# Nanobody substitutions against a sigma-70 region 4 protein

The target is the RNA polymerase sigma-70 region 4 domain-containing protein from Senegalia massiliensis.

Target sequence: MEIINSINDLYKMLEIWEIRLQAYEEEKKAIEKLGKFGGPKEIGAVDYSQPRVSGGGGQLDFDETLSLLHRIENHISIHEDNIKNIKSKIKSIEDKVNEFEGIDYKVVYYRDIKGMTLQQIADKLNYSKRQIERISSRNKKCI

Starting nanobody, numbered sequentially rather than by an antibody scheme: QVQLQESGGGLVQAGGSLRLSCAASGNISSILYTGWYRQAPGKEREFVAAIDRIDDTEYADSVKGRFTISRDNAKNTVYLQMNSLKPEDTAVYYCASNQGEYWGQGTQVTVSS

Computed backbone of the complex, before any changes:
């Protein structure tokens, strides 16, 4: 079951990176709202010398908004790339499990990692529900 | 608990397209597998398509090449793009997590000839 633990660790990493990406996306939305209300003050001329922090309004000038958005977009891109790489690693390991592991490992994998019910596993592996129930019972979930 | 809400159903002519949405809320970290099922009047509910957390997809043979399942993690939403619709695609479409642990209320799709 060591390969199951390694896959589970990768899914934990994926969750952490997904949470971080969501936080950056929420921050991006907040900054976009601030920039919408604090757009350029003068048509044809932009005053970059004055920040527009009103204590409660939370407005940013145009240059500050662009700078913050660029930094956040860089973070989003990095996190998207890492998520893609983690998903690719998981897929590669799962393909090896499905190719080389016996029925007991597959049942434990689909039950514990993929979250499938015993009926779903039976349908997917073309086994009866009773066969899968026996296999699941002899492979009780460990810590 | 997980709550699933379907939307995007409606009436469309044969050959047309619809996009169904399944928005998830609640304890969404427990969702490992999301699928679409459909049930026509007087028939058993049947599998349509599914997607897992790493974007691996499955399709029923009857919809391969016409339907596409996808996910938007930022919106916690799974989509079913249905193209080249046929009258036999008429059904109530259900979104389900973990193959039936959680179900939505369903959305009607009607394809007229």
């Amino acid at each position: 079951m060591e390969i199951i633990n390694s896959i589970n660790d990768l899914y934990k990493m994926l969750e952490i990176w997904e949470i971080r990406l969501q936080a950056y996306e929420e921050e991006k939305k907040a900054i976009e709202k601030l920039g919408k209300f604090g757009g350029p003050k003068e048509i044809g001329a932009v005053d970059y010398s004055q920040p527009r922090v009103s204590g409660g309004g939370g407005q940013l000038d145009f240059d500050e908004t662009l700078s913050l958005l660029h930094r956040i977009e860089n973070h989003i891109s990095i996190h998207e790339d890492n998520i893609k790489n983690i998903k690719s690693k998981i897929k590669s390991i799962e393909d090896k499990v499905n190719e080389f592991e016996g029925i007991d490992y597959k049942v434990v994998y689909y039950r514990d990692i993929k979250g499938m019910t015993l009926q779903q596993i039976a349908d997917k592996l073309n086994y009866s529900k009773r066969q899968i129930e026996r296999i699941s019972s002899r492979n009780k979930k460990c810590i | 608990q997980v709550q699933l809400q379907e939307s995007g159903g409606g009436l469309v002519q044969a050959g047309g397209s619809l996009r169904l949405s399944c928005a998830a809320s609640g304890n969404i970290s427990s969702i490992l597998y999301t699928g679409w099922y459909r049930q026509a009047p007087g028939k058993e509910r049947e599998f349509v398509a599914a997607i897992d957390r790493i974007d691996d997809t499955e399709y029923a043979d009857s919809v391969k090449g016409r339907f596409t399942i996808s996910r938007d993690n930022a919106k916690n939403t799974v989509y079913l793009q249905m193209n080249s619709l046929k009258p036999e695609d008429t059904a109530v479409y259900y979104c389900a997590s973990n193959q039936g642990e959680y179900w939505g209320q369903g959305t009607q799709v009607t394809v007229s000839s």

Every structure and every effect on binding described here is computed, not measured.

## The binder's CDR1 and CDR2 loops

How would S29R+D52L change the interaction with the target? It is predicted to weaken it. The mutant adds a positive charge to CDR1 and removes a negative one from CDR2. Neither it nor the starting design docks reliably, so contacts cannot explain the drop. The starting design remains the incumbent, the best design so far.

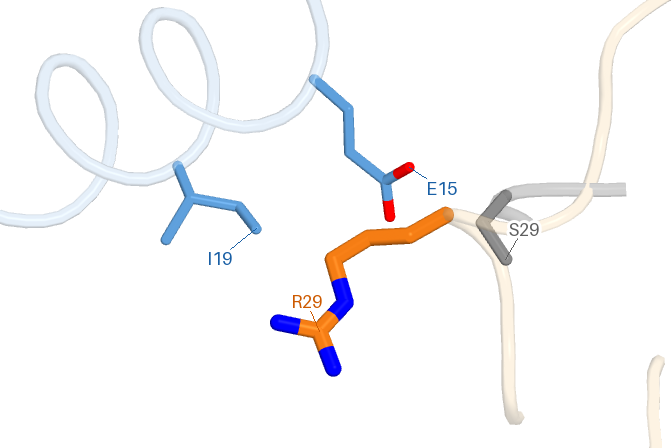
S29R with target Glu15 and Ile19, showing the old side chain in gray, the new one in orange and target residues in blue. Dashes in these pictures mark polar contacts in a single prediction; the text goes by what most predictions agree on, which may be fewer bonds.

Does R53Y compromise recognition of the target? Yes, predicted recognition suffers. An aromatic ring replaces a flexible, positive side chain in CDR2, but the binder's placement is still too uncertain to show why that hurts.

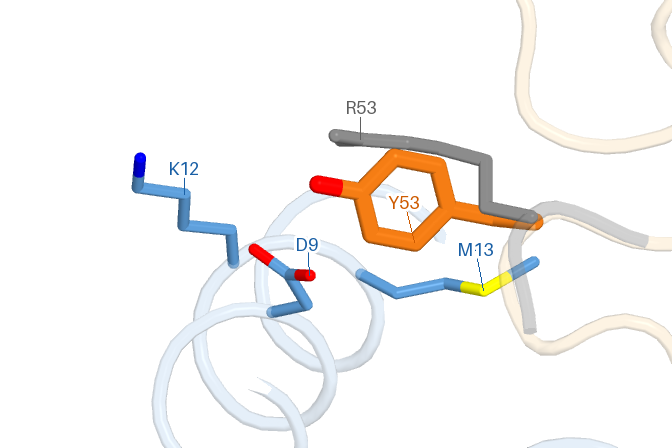
R53Y with target Asp9, Lys12 and Met13, the old binder laid onto the new pose.

What's the effect of R53Q on predicted binding? Negative. Glutamine is long and polar but uncharged. With no dependable pose to inspect, the shared outcome of tyrosine and glutamine only hints that arginine's charge or reach is useful.

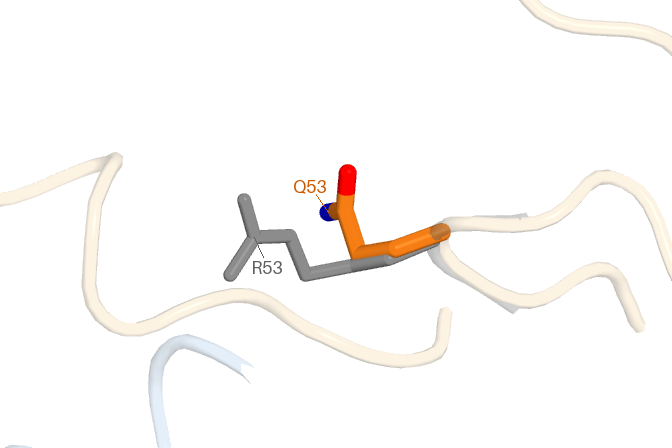
R53Q, the old binder laid onto the new pose, with no target residue near enough to draw.

How would L32K+E58Q change the interaction? It is predicted to strengthen it, and a well-defined pose emerges. In CDR1, Lys32 hydrogen-bonds to the backbone of target Asp112, which a leucine side chain cannot do, and rests against target Lys114. In CDR2, Gln58 replaces an acid with an amide and hydrogen-bonds to the backbone of target Gln120. Either substitution or both could account for the gain, and both pass into the new incumbent.

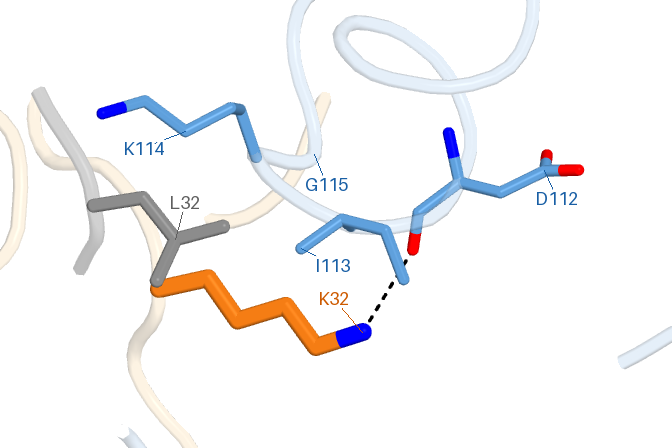
L32K with target Asp112, Ile113, Lys114 and Gly115.

## Around target Asp112, Tyr11 and Lys87

Does K32H+Q99Y compromise recognition? Yes, predicted recognition falls sharply. In the incumbent, CDR3's Gln99 hydrogen-bonds to the backbone of target Arg111 and Met116 and lies along the target loop from Gly115 to Thr117. Rings may be unable to reproduce the backbone bonds of flexible Lys32 and Gln99, but the mutant has no settled pose and the two effects cannot be separated.

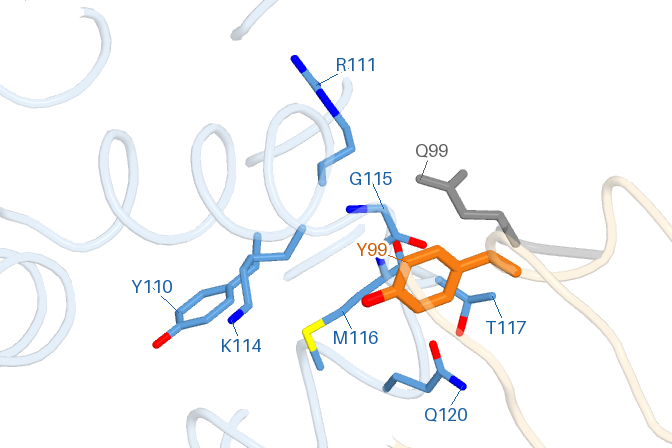
Q99Y laid onto the earlier design's pose, with target Arg111, Gly115, Met116 and Thr117.

What's the effect of R53W+D55Q on predicted binding? Strongly negative. The incumbent's Arg53 leans on target Tyr11 and hydrogen-bonds to its backbone, while Asp55 forms a salt bridge with target Lys87. The mutant removes both CDR2 charges, adds a bulky ring and no longer docks reliably. Either substitution could be responsible.

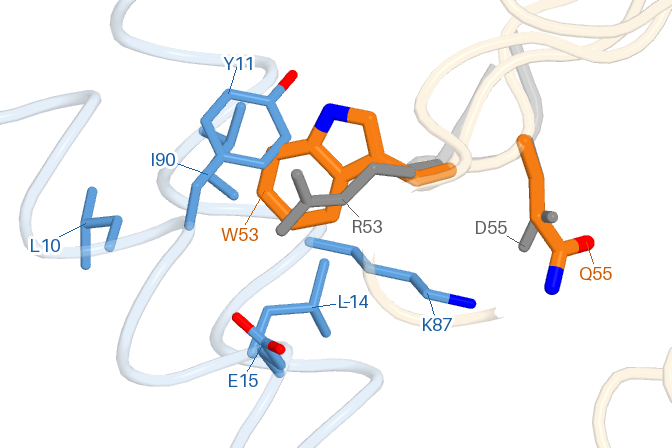
R53W+D55Q laid onto the earlier design's pose, with target Tyr11, Leu14, Glu15 and Lys87.

How would K32W change the interaction? It is predicted to weaken it greatly. This substitution alone unsettles the pose. Lysine's slender, positive side chain probably reaches the backbone of target Asp112, near a helix end, in a way that rigid tryptophan cannot.

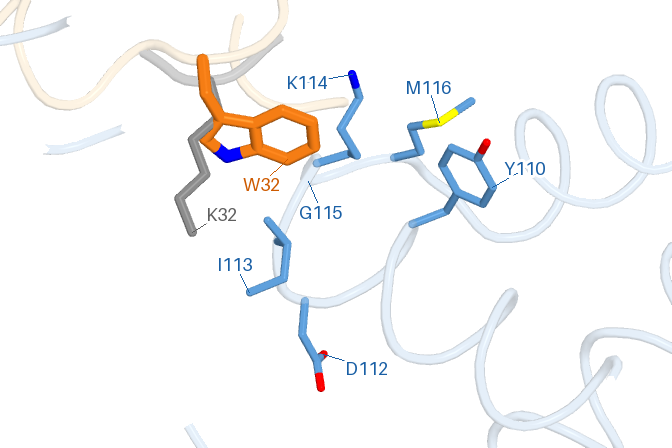
K32W laid onto the earlier design's pose, with target Asp112, Lys114 and Gly115.

Does K32R+D52S compromise recognition? Yes, severely, in the prediction. The incumbent's Asp52 sits against target Lys114 and forms a salt bridge with it, despite the like charge of target Glu94 nearby. Serine gives up that pairing, while arginine keeps the charge at position 32 but changes its shape. The pose becomes uncertain, and arginine's share of the loss is unknown.

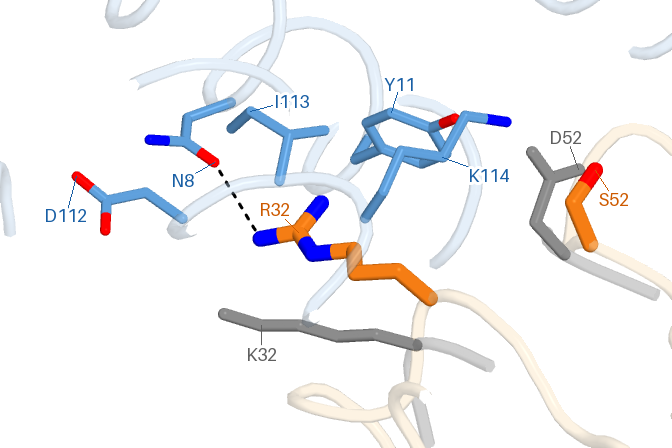
K32R+D52S with target Tyr11, Asp112, Ile113 and Lys114.

What's the effect of D55R on predicted binding? Strongly negative. The binder's acidic partner for target Lys87 becomes a longer, positive residue, and no clear docking position survives. Repulsion in place of a salt bridge is the likely cause. The incumbent still carries only L32K+E58Q.

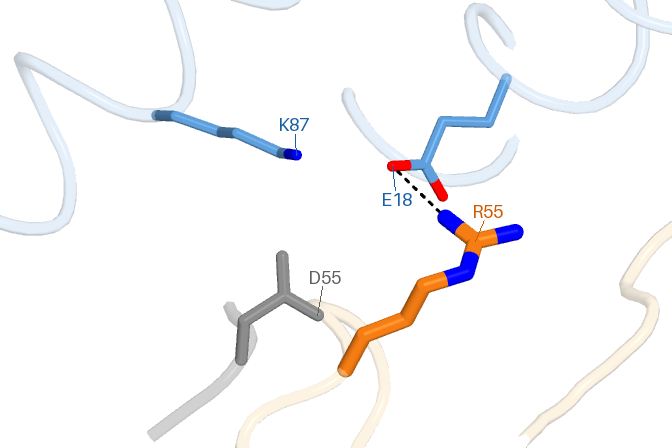
D55R with target Glu18 and Lys87.

## Target Lys114 and the adjoining loop

How would G100N change the interaction? It is predicted to strengthen it. Gly100 in CDR3 makes no consistent contact, whereas asparagine supplies a side chain that rests on target Thr117. Elsewhere, binder Tyr33 gains contact with target Gly115, binder Tyr37 loses a hydrogen bond to target Gln120, and binder Gln99 lets go of target Met116. The new packing may outweigh those losses, and G100N joins the incumbent.

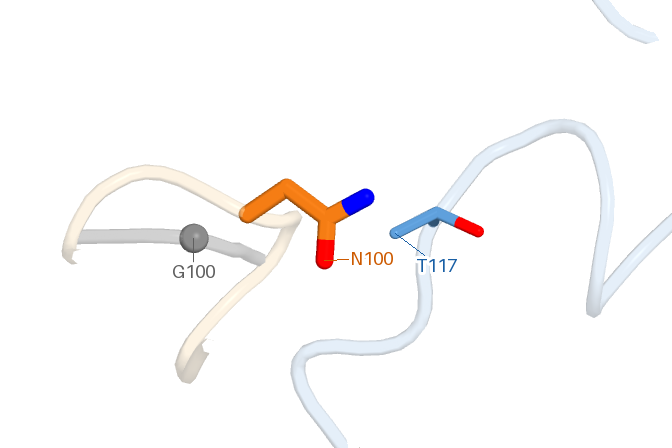
G100N with target Thr117.

Does D52S compromise recognition? Yes, predicted recognition is much poorer. Ser52 hydrogen-bonds to target Lys114 but cannot form aspartate's salt bridge. Binder Tyr37 regains its bond to target Gln120, while binder Lys32 loses contact with target Gly115. A neutral hydrogen bond appears to be a poor replacement for the charge pair.

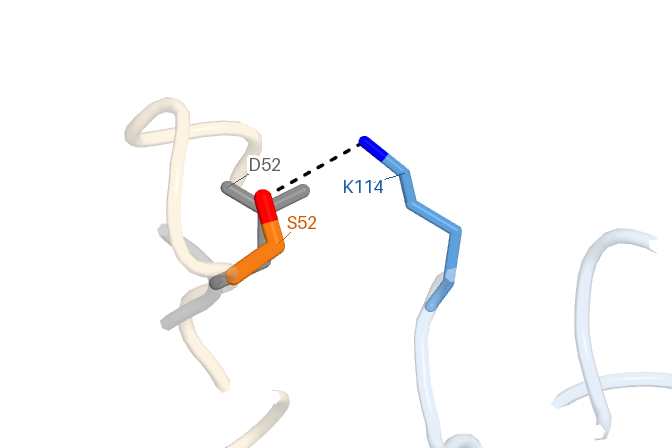
D52S with target Lys114.

What's the effect of D52N on predicted binding? Strongly negative. Asparagine nearly matches aspartate in size and shape, yet the binder loses its defined pose. Together with the serine mutant, this suggests that target Lys114 needs a negative partner at binder position 52.

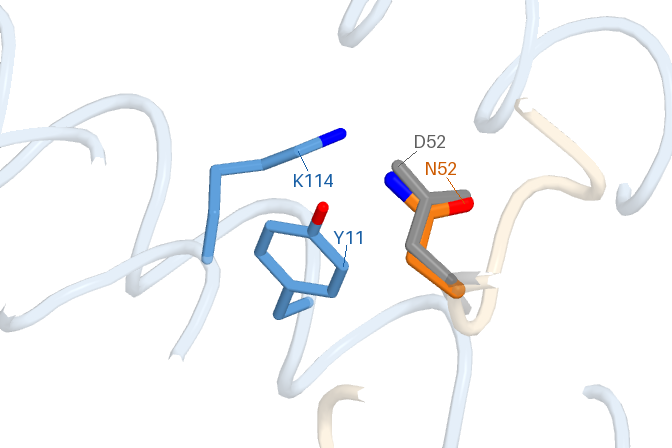
D52N with target Tyr11 and Lys114.

How would Y33Q change the interaction? It is predicted to strengthen it. Tyr33 in CDR1 lies against target Gly115, Met116 and Gln120. Glutamine keeps the packing with the first two and adds hydrogen bonds to the Gly115 backbone and to Gln120, so an amide seems to suit these polar groups better than a ring.

CDR2 adjusts too. Arg53 gains a hydrogen bond to the backbone of target Ile113, and Gln58 settles against target Gln120. Asp52 is no longer close to target Glu94 and stops packing against target Lys114, though their salt bridge remains. Y33Q joins the incumbent.

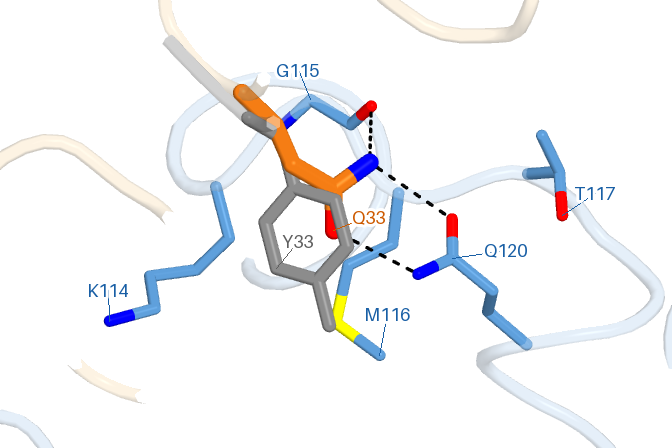
Y33Q with target Gly115, Met116 and Gln120.

Does K32S+D52N compromise recognition? Yes, the predicted loss is large. Serine is probably too short to make Lys32's bond to the backbone of target Asp112, asparagine cannot form the salt bridge with target Lys114, and the pose becomes unreliable. Because D52N alone is very damaging in the previous incumbent, this mutant says little about K32S itself.

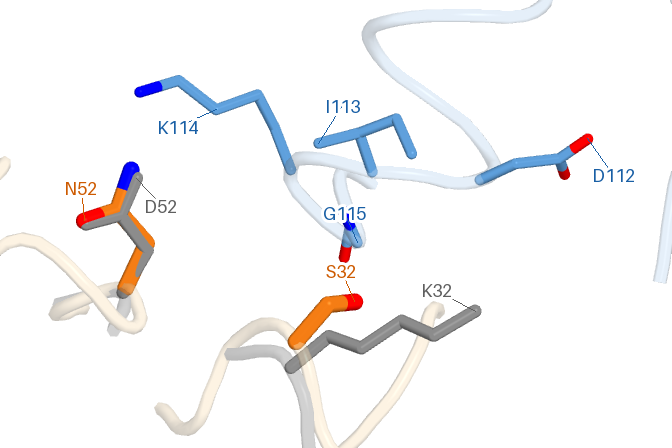
K32S+D52N with target Asp112, Ile113, Lys114 and Gly115.

## CDR2 beside target Gln120 and Tyr11

What's the effect of Q58D on predicted binding? Neutral. Gln58 touches and hydrogen-bonds to target Gln120, whereas the shorter aspartate makes no lasting contact. Binder Phe47 also loses touch with Gln120. These contacts apparently contribute little here, but without a gain the incumbent keeps Gln58.

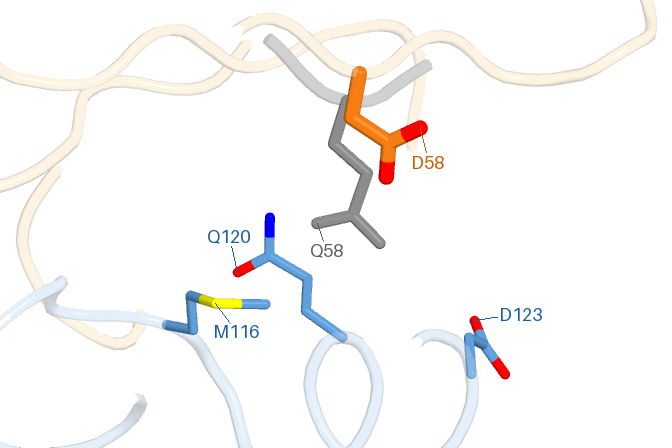
Q58D with target Met116, Gln120 and Asp123.

How would R53A change the interaction? It is predicted to weaken it. Alanine still touches target Tyr11 but cannot make arginine's hydrogen bond to the backbone of target Ile113. Arginine's combination of reach and charge probably matters, which also fits the tyrosine, glutamine and tryptophan mutants. The incumbent keeps Arg53.

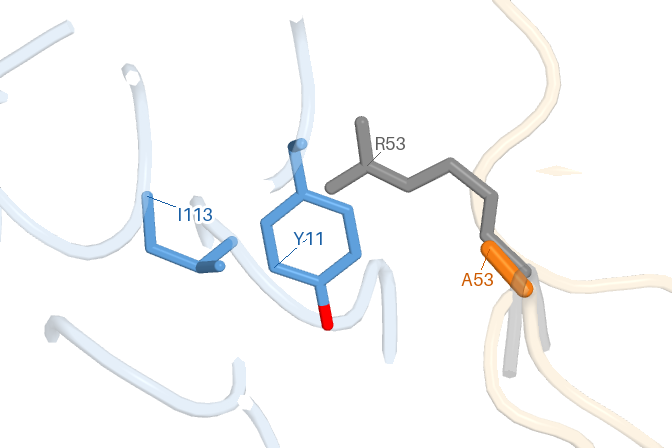
R53A with target Tyr11 and Ile113.

## The whole interface

The best design carries L32K+Y33Q+E58Q+G100N. Its interface is modelled with confidence, and its predicted binding is far better than the starting nanobody's.

Final sequence: QVQLQESGGGLVQAGGSLRLSCAASGNISSIKQTGWYRQAPGKEREFVAAIDRIDDTQYADSVKGRFTISRDNAKNTVYLQMNSLKPEDTAVYYCASNQNEYWGQGTQVTVSS

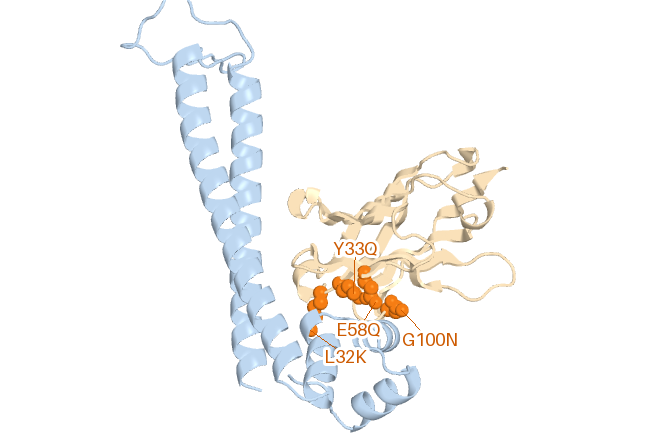
The final complex, with the target in pale blue, the binder in pale orange and side chains that differ from the start as orange spheres.

The predictions favor flexible, polar side chains that bond to the target's backbone from Arg111 to Gly115: lysine at binder position 32, glutamine at 33 and 99, and arginine at 53. Asparagine is favored over glycine at 100, although its contact with target Thr117 is not evident in the final complex. Position 58 is more forgiving, accepting glutamine or aspartate.

They also favor acids in CDR2 facing the target's lysines, with Asp52 paired to Lys114, Asp55 to Lys87, and Asp56 to Lys91 and Lys114. Binder Ile54 nestles against target Tyr11, Lys87, Ile90 and Lys91, while framework Arg71 and Asn73 engage target Glu18. The roles of Ile54, Asp56 and these framework residues rest on modelled contacts alone.

The changes to avoid, on these predictions, are neutralizing binder Asp52, reversing the charge of Asp55, replacing Arg53 and putting a bulky ring at position 32.